Side-chain changes in a minibinder against a LuxR family regulator

The target was a LuxR family transcriptional regulator from Comamonas.

Target sequence: MQVQPILVVTQDAGLWQSWQLLAQSGKQPYRGVGMQDMLNWKARGHRLVIVDMALLKQLGAEEQWSTYFDGLCVLVLSAHMSDTEGQLVLAKGASGYAHSHLPMESLALVISSLESGAIWLGRSLLQKMLHDIDQRLPVATANDWAQALSSREAEVARLAAVGHSNADIAQKLLITERTVRAHLSAVFEKLHVDDRLQLALQVHGIRR

Starting binder sequence: MSEEERRRLVREAEEVLRRIARGMTKAVMPYFFEFLDLYEKARAGRADEREYQRLAEIVEEARRRLDAQ

Predicted complex (target, then binder):
């Protein structure tokens, strides 16, 4: 197995000590303590970087982050994750955003995924981004998703897919919220989806 | 940009968004949030000429990056 060099950028001694365990997964860690270390890393022809979100905040100058991230595969780790924070670092060119205290086995898997060109973000942020796309796309023109559904189930599914609450659907269709929930349960079962996000993706022609 | 060109751009943007949703990658993430905002304005008819031009630039660049994968 080839050992891959990875730059670990943090001024936190505890995080540095923890992240050294990446060596057990074929990632040889090197320590950085500032953004110049990322530029030097890139200049040496290396790509893999983990950076401490607390350090990024401490150093400031958000407008410069894209310059430091450019040409690198950067995973930003945060002890205080938020969707807003994750969106920011991804927009600046980070490849991933995750919790600082991920188990080392999980962290190694995340890094491997990033090497393949994927992005990595927490379940909350991923669901938000897919929801944002879904809310903006028109419903698919074909009624293929509706073939197994009753007329009423299809009406409920369509309204749910565009983001109406159960209360809104109940009011629009002149039925109770309990009846809306019953229809959605039947829709989820018939379409083999687990939740409203998966339903929306199917209705908009994104998943099959 | 003509009305016909604007409608075509909106349809192209929709197709690119569906591709992104199927497999989010680093290649398009720098543009993603601006793209969503501009697409929504353009589809609703609330975009100005600068916003249509910017959306066209993003659609072209995103498609190019997605095709290169």
């Amino acid at each position: 197995m080839q050992v891959q060099p990875i730059l670990v950028v943090t001024q936190d001694a505890g995080l540095w000590q923890s992240w050294q365990l990446l060596a057990q997964s074929g990632k040889q860690p090197y320590r950085g303590v500032g953004m110049q270390d990322m530029l030097n890393w890139k200049a040496r022809g290396h790509r893999l970087v983990i950076v401490d979100m607390a350090l990024l905040k401490q150093l400031g100058a958000e407008e410069q982050w894209s310059t430091y991230f450019d040409g690198l595969c950067v995973l930003v780790l945060s002890a205080h994750m938020s969707d807003t924070e994750g969106q920011l670092v991804l927009a600046k060119g980070a490849s991933g955003y995750a919790h600082s205290h991920l188990p080392m086995e999980s962290l190694a898997l995340v890094i491997s995924s990033l090497e393949s060109g994927a992005i990595w973000l927490g379940r909350s942020l991923l669901q938000k981004m897919l929801h944002d796309i879904d809310q903006r796309l028109p419903v698919a023109t074909a009624n293929d998703w509706a073939q197994a559904l009753s007329s009423r189930e299809a009406e409920v599914a369509r309204l749910a897919a565009v983001g109406h609450s159960n209360a809104d659907i109940a009011q629009k269709l002149l039925i109770t919220e309990r009846t809306v929930r019953a229809h959605l349960s039947a829709v989820f079962e018939k379409l083999h989806v687990d939740d409203r996000l998966q339903l929306a993706l199917q209705v908009h022609g994104i998943r099959r | 940009m003509s009305e016909e060109e604007r409608r075509r751009l909106v349809r192209e943007a929709e197709e690119v968004l569906r591709r992104i949703a199927r497999g989010m990658t680093k290649a398009v993430m720098p543009y993603f949030f601006e793209f969503l905002d501009l697409y929504e304005k353009a589809r609703a008819g609330r975009a100005d000429e600068r916003e249509y031009q910017r959306l066209a630039e993003i659609v072209e660049e995103a498609r190019r990056r997605l095709d290169a994968q």

All structures and shifts in binding described here were predicted by computation, and none was measured.

1. The first mutant changed binder M to F at position 24, E to D at position 40 and Q to R at position 53, and was computed to be favorable. In the loop, M24 had touched target I119, M129 and L130, and the ring of F24 also reached L121, L126 and I133. Binder D40 preserved the salt bridge to target R136, while position 53 had no lasting contact either way. Fuller coverage of the hydrophobic patch may explain the gain, although no change was tested alone. This mutant became the template, the design on which further changes were made.

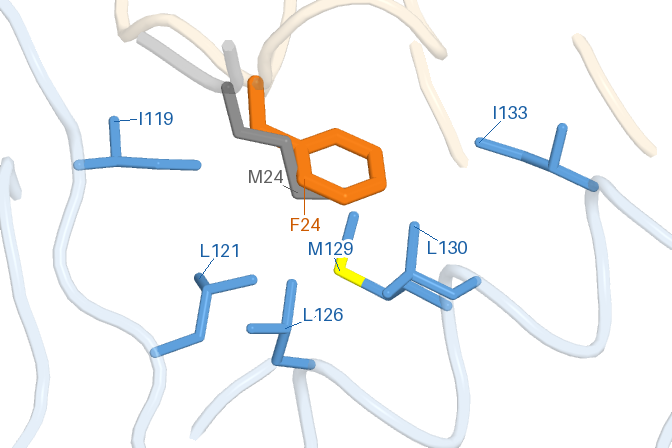
M to F at position 24, with the old side chain in gray, the new in orange, and target I119, L121, L126, M129, L130 and I133 in blue. Each close-up shows one of several predicted models, with close polar atoms joined by dashes; the text goes by what most predictions agree on, which may be fewer bonds.

2. Changing L to Y at position 17, A to R at position 21 and A to R at position 27 was computed to be strongly unfavorable. In the template's first helix, L17 lay against target I133, R136 and L137, and A21 against I133 and I206. The mutant could not be placed reliably, perhaps because larger, more polar side chains crowded this surface.

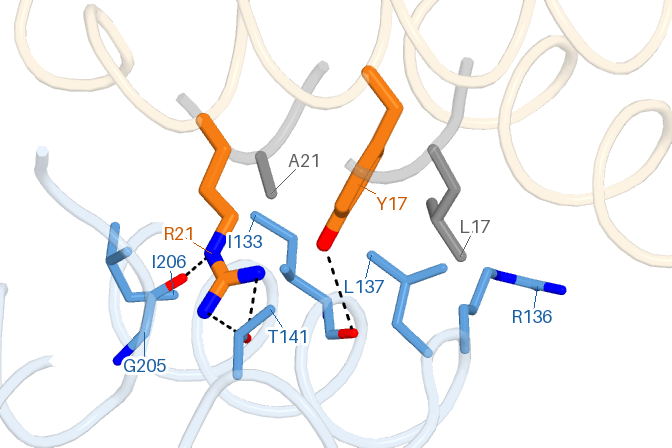
A to R at position 21 and L to Y at position 17, near target I133, R136, L137 and I206.

3. A change of I to V at position 58 was computed to be about neutral, and the template was kept. Neither side chain, in the third helix, made steady contact with the target.

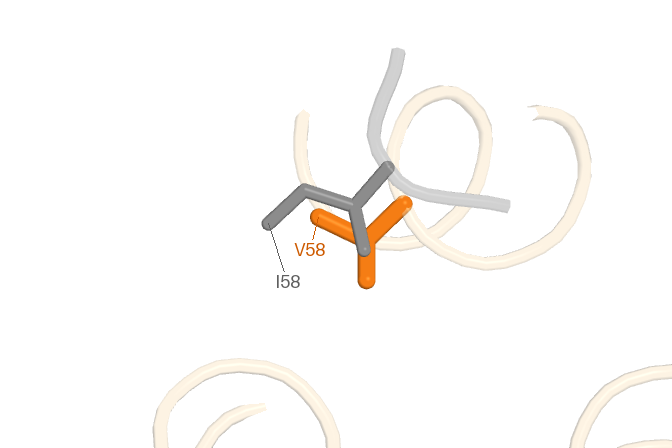
I to V at position 58, with no target residue close enough to draw.

4. On its own, A to Y at position 21 was computed to be highly unfavorable. The binder's methyl group had rested against target I133 and I206, and with tyrosine no dependable complex emerged. The site probably lacked room for a ring.

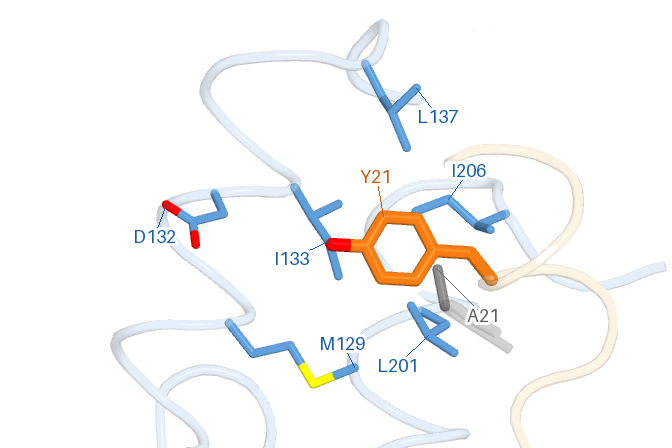
A to Y at position 21, among target M129, I133, L137, L201 and I206.

5. The next mutant combined A to V at position 21, F to W at position 24 and D to Y at position 40, and was computed to be strongly unfavorable. Its position on the target was uncertain. Added bulk may have disturbed the fit around target I133, and tyrosine could not supply the charge that had paired with target R136.

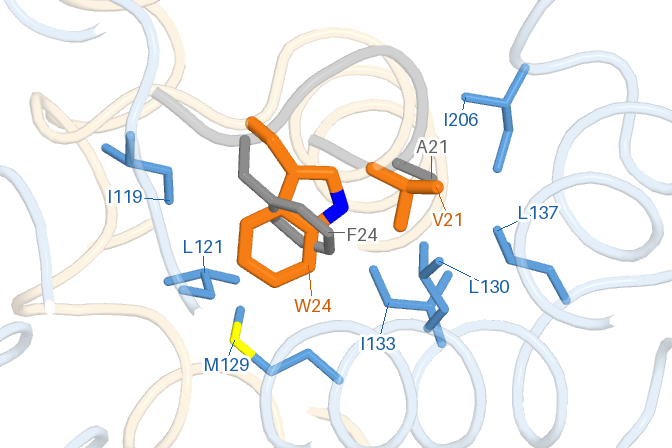
F to W at position 24 and A to V at position 21, laid onto the template's pose beside target I119, M129, I133 and I206.

6. Together, F to Y at position 33 and A to L at position 62 were computed to be favorable, and both entered the template. In the second helix, binder F33 had touched target Q87 and M129. Y33 kept the Q87 contact and formed a hydrogen bond to target D132. Since position 62 made no steady contact, the hydroxyl was the likelier contributor, though it was not tested separately.

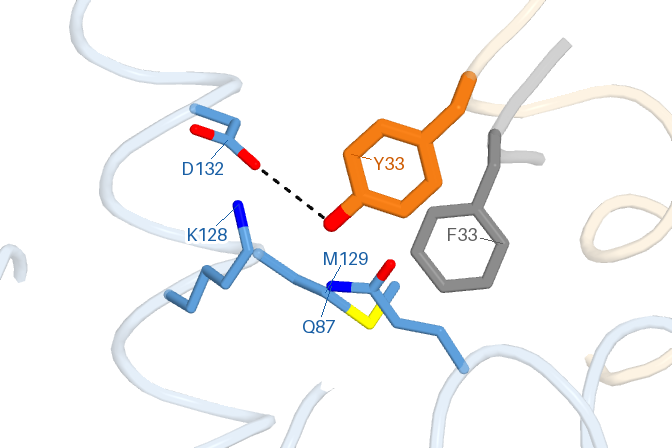
F to Y at position 33, with target Q87, K128, M129 and D132.

7. A mutant with R to K at position 18, F to Y at position 24 and F to A at position 32 was computed to be very unfavorable, and gave no trustworthy binding geometry. Binder R18 had leaned on target L137, while F24 and F32 both covered target M129 and I133. Removing one ring and adding a hydroxyl to the other plausibly spoiled this nonpolar cluster.

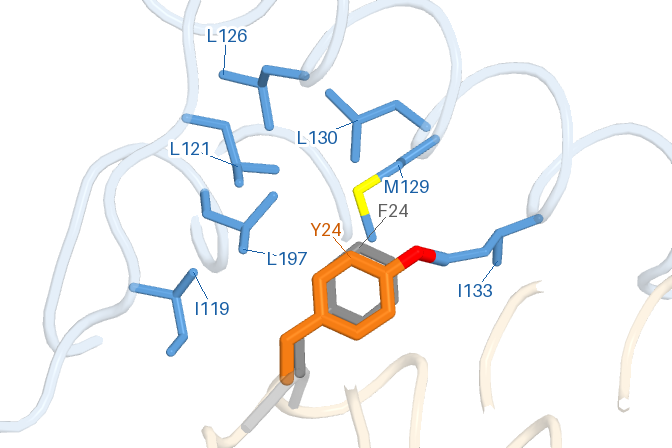
F to Y at position 24, beside target I119, L121, M129, L130 and I133.

8. Changing G to T at position 23, F to L at position 24 and P to W at position 30 was computed to be unfavorable. Binder L24 held target I119 and M129 but lost I133 and I206, which F24 reached in this template. T23 gave up glycine's faint contact with target residues 204 to 206. W30 lay against target A91 and K92, where proline had only grazed A91, but this apparently did not compensate.

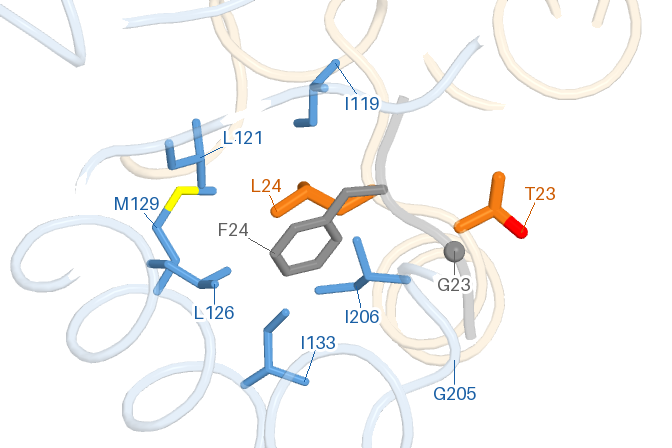
F to L at position 24 and G to T at position 23, with target I119, M129, I133, G205 and I206.

9. The set of K to P at position 26, M to A at position 29 and D to K at position 40 was computed to be strongly unfavorable. No reliable complex was predicted. In the template, K26 made hydrogen bonds to target S95 and the L72 backbone, M29 touched target L90 and M129, and D40 paired with target R136. Proline cannot donate those bonds, alanine has little reach and lysine reverses the charge, so any of the three could have contributed.

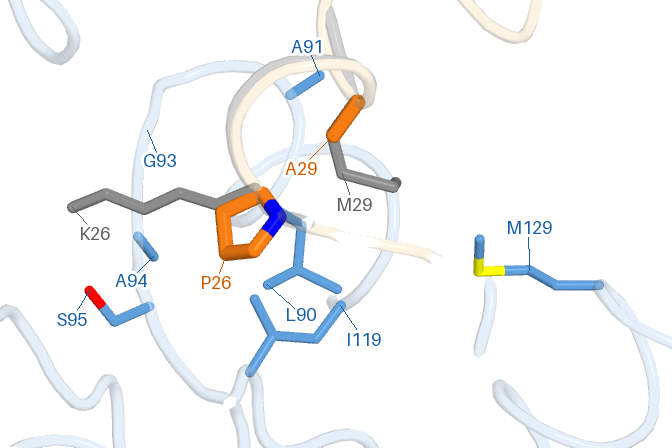
K to P at position 26 and M to A at position 29, laid onto the template's pose near target L90, S95, I119 and M129.

10. A single change, F to L at position 35, was computed to be strongly favorable and was carried forward. Neither residue in this second-helix position steadily touched the target. Elsewhere, binder E14 gained contact with target P138, and binder Y39 and D40 settled against target R136. The helices may have adjusted their packing, but direct contacts did not explain the size of the gain.

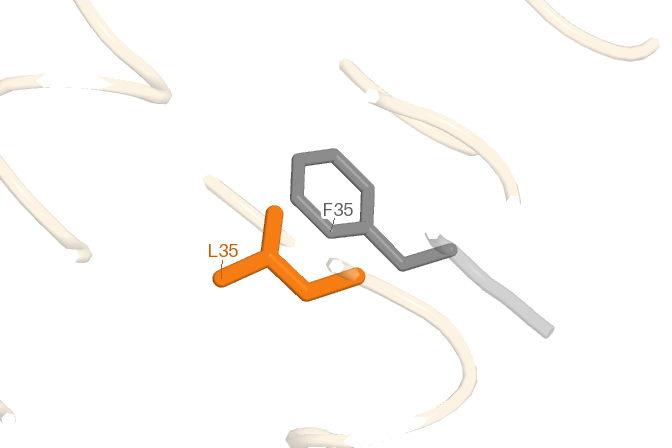
F to L at position 35, with no target residue near enough to show.

11. Introducing L to W at position 17 and L to W at position 36 was computed to be highly unfavorable. Binder L17 had fitted against target I133 and L137, and binder L36 against target D132 and R136. The mutant found no convincing placement, suggesting that at least one site could not accommodate an indole.

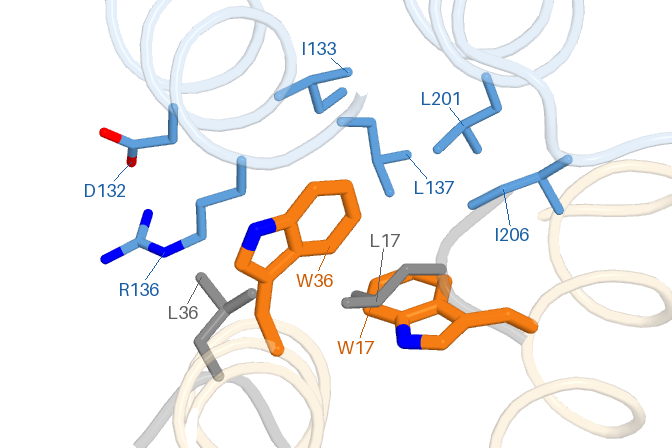
L to W at positions 17 and 36, near target D132, I133, R136 and L137.

12. The combination of L to I at position 17, R to S at position 22 and F to I at position 24 was computed to be favorable and became the template. Binder I17 retained target I133 and L137, while I24 kept target L121, M129 and L130 but lost L126 and I133. Binder R22 had been close to the like charge of target R208, whereas S22 merely brushed target L201. Binder Y33 also gained a hydrogen bond to target K128 and packing against M129 and D132. Relief of repulsion may have helped, but the changes were not separated.

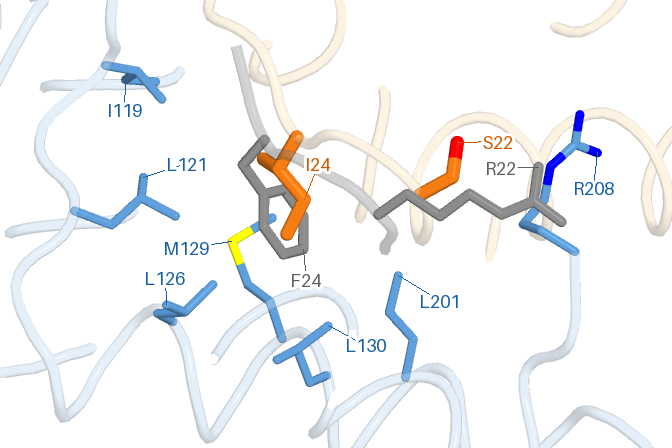
F to I at position 24 and R to S at position 22, with target L121, M129, L130, L201 and R208.

13. Changing R to A at position 6, I to K at position 24 and L to S at position 36 was computed to be very unfavorable, leaving the binding mode unresolved. Binder R6 had made no lasting contact. More probably, the cost came from bringing a charge to target L121, M129 and L130, or from losing leucine's packing against target D132 and R136.

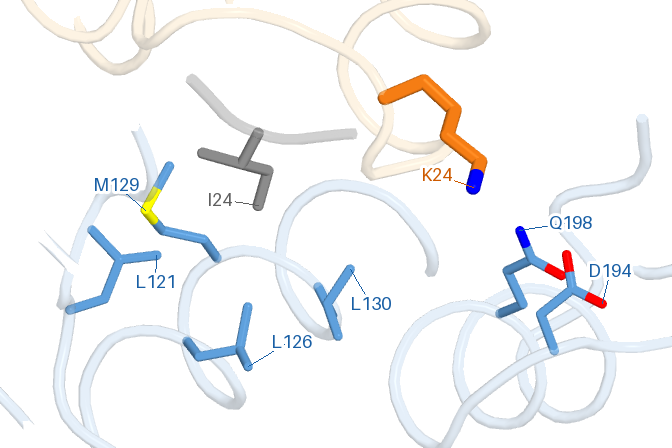
I to K at position 24, laid onto the template's pose among target L121, L126, M129 and L130.

14. With M to R at position 29 and Y to Q at position 33, the mutant was computed to be strongly unfavorable and could not be positioned with confidence. Binder M29 had nestled among target L90, I119, L121 and M129, a nonpolar setting likely to resist arginine. Glutamine, for its part, lacked the ring that had held the Y33 hydroxyl near target K128 and D132.

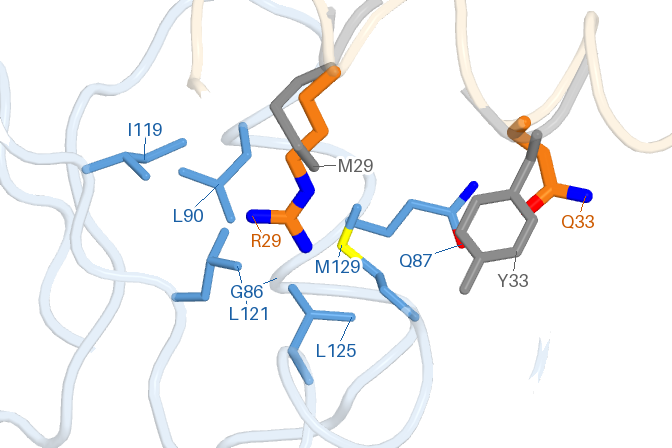
M to R at position 29 and Y to Q at position 33, with target Q87, L90, I119, L121 and M129.

15. A mutant bearing I to L at position 17, A to I at position 21 and F to Y at position 32 was computed to be highly unfavorable. All three kept their target partners, while binder I21 added target H204 and binder Y32 formed a hydrogen bond to the target M129 backbone. Elsewhere, binder M29 lost target L121, and binder Y33 lost its bond to target K128 and its contact with target M129. Extra bulk at position 21 or 32 may have shifted the binder, so that local gains cost contacts farther away.

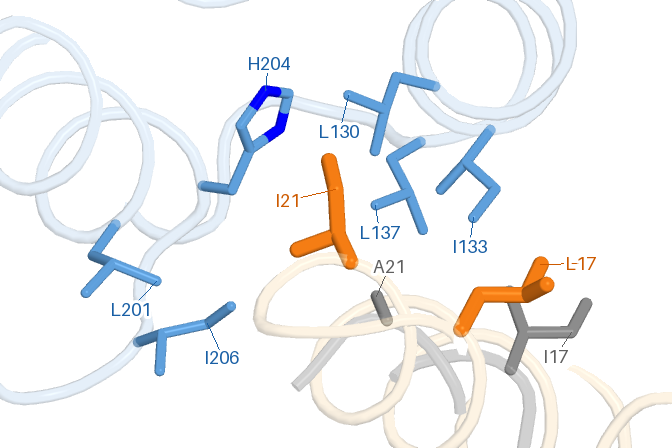
A to I at position 21 and I to L at position 17, near target I133, L137, H204 and I206.

16. Made alone, L to A at position 36 was computed to be strongly unfavorable. Binder L36 had lain against target D132 and R136, and without it no reliable complex was predicted. Charged residues also offer nonpolar surface along their carbon chains, which alanine was probably too short to cover.

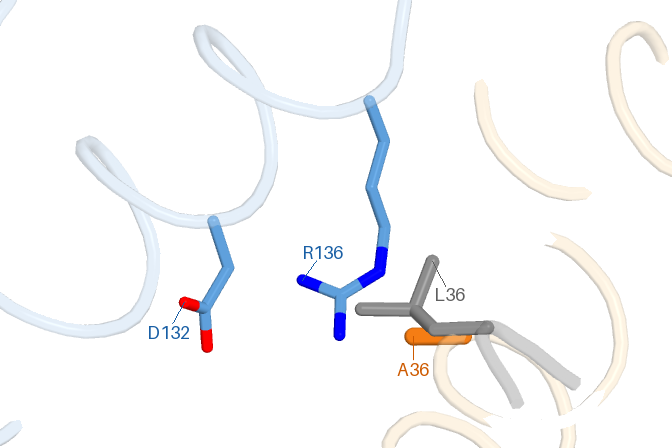
L to A at position 36, beside target D132 and R136.

The best design was mutant 12, whose predicted binding was far more favorable than that of the starting binder. It carried I17, S22, I24, Y33, L35, D40, R53 and L62, and its interface was modelled with confidence.

Final binder sequence: MSEEERRRLVREAEEVIRRIASGITKAVMPYFYELLDLYDKARAGRADEREYRRLAEIVEELRRRLDAQ

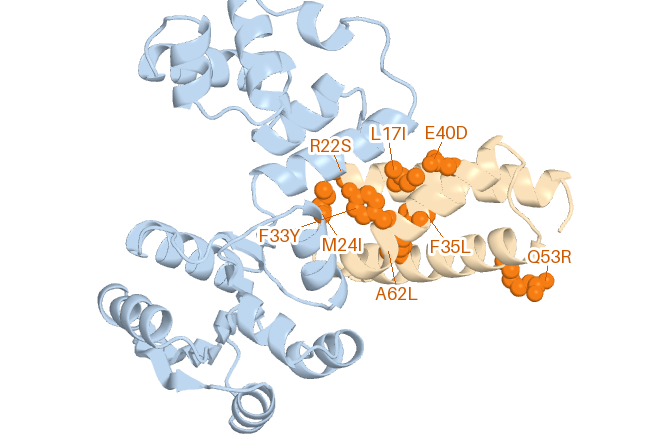
The final complex, with the target in pale blue, the binder in pale orange and the side chains that differ from the start as orange spheres.

The predictions favored a closely fitted hydrophobic center. Binder I24, M29 and F32 covered the target surface formed by L90, I119, L121, M129, L130 and I133, while binder I17 and a small A21 met target I133, L137 and I206. At position 24, F and I each appeared in favorable mutants and L, W, Y and K in unfavorable ones, always alongside other changes. Around this center, the favored binder offered hydrogen bonds from K26 to target S95 and nearby backbone, and from Y33 to target K128 and D132, with an acid at position 40 for target R136.

The clearest evidence, from single changes, favored leucine over alanine at binder position 36, alanine over tyrosine at 21, and leucine over phenylalanine at 35, outside the contact surface. Less directly, the predictions argued against large rings at 17 and 36, positive charge at 22, 24, 29 or 40, and trimming the side chains at 29 and 32.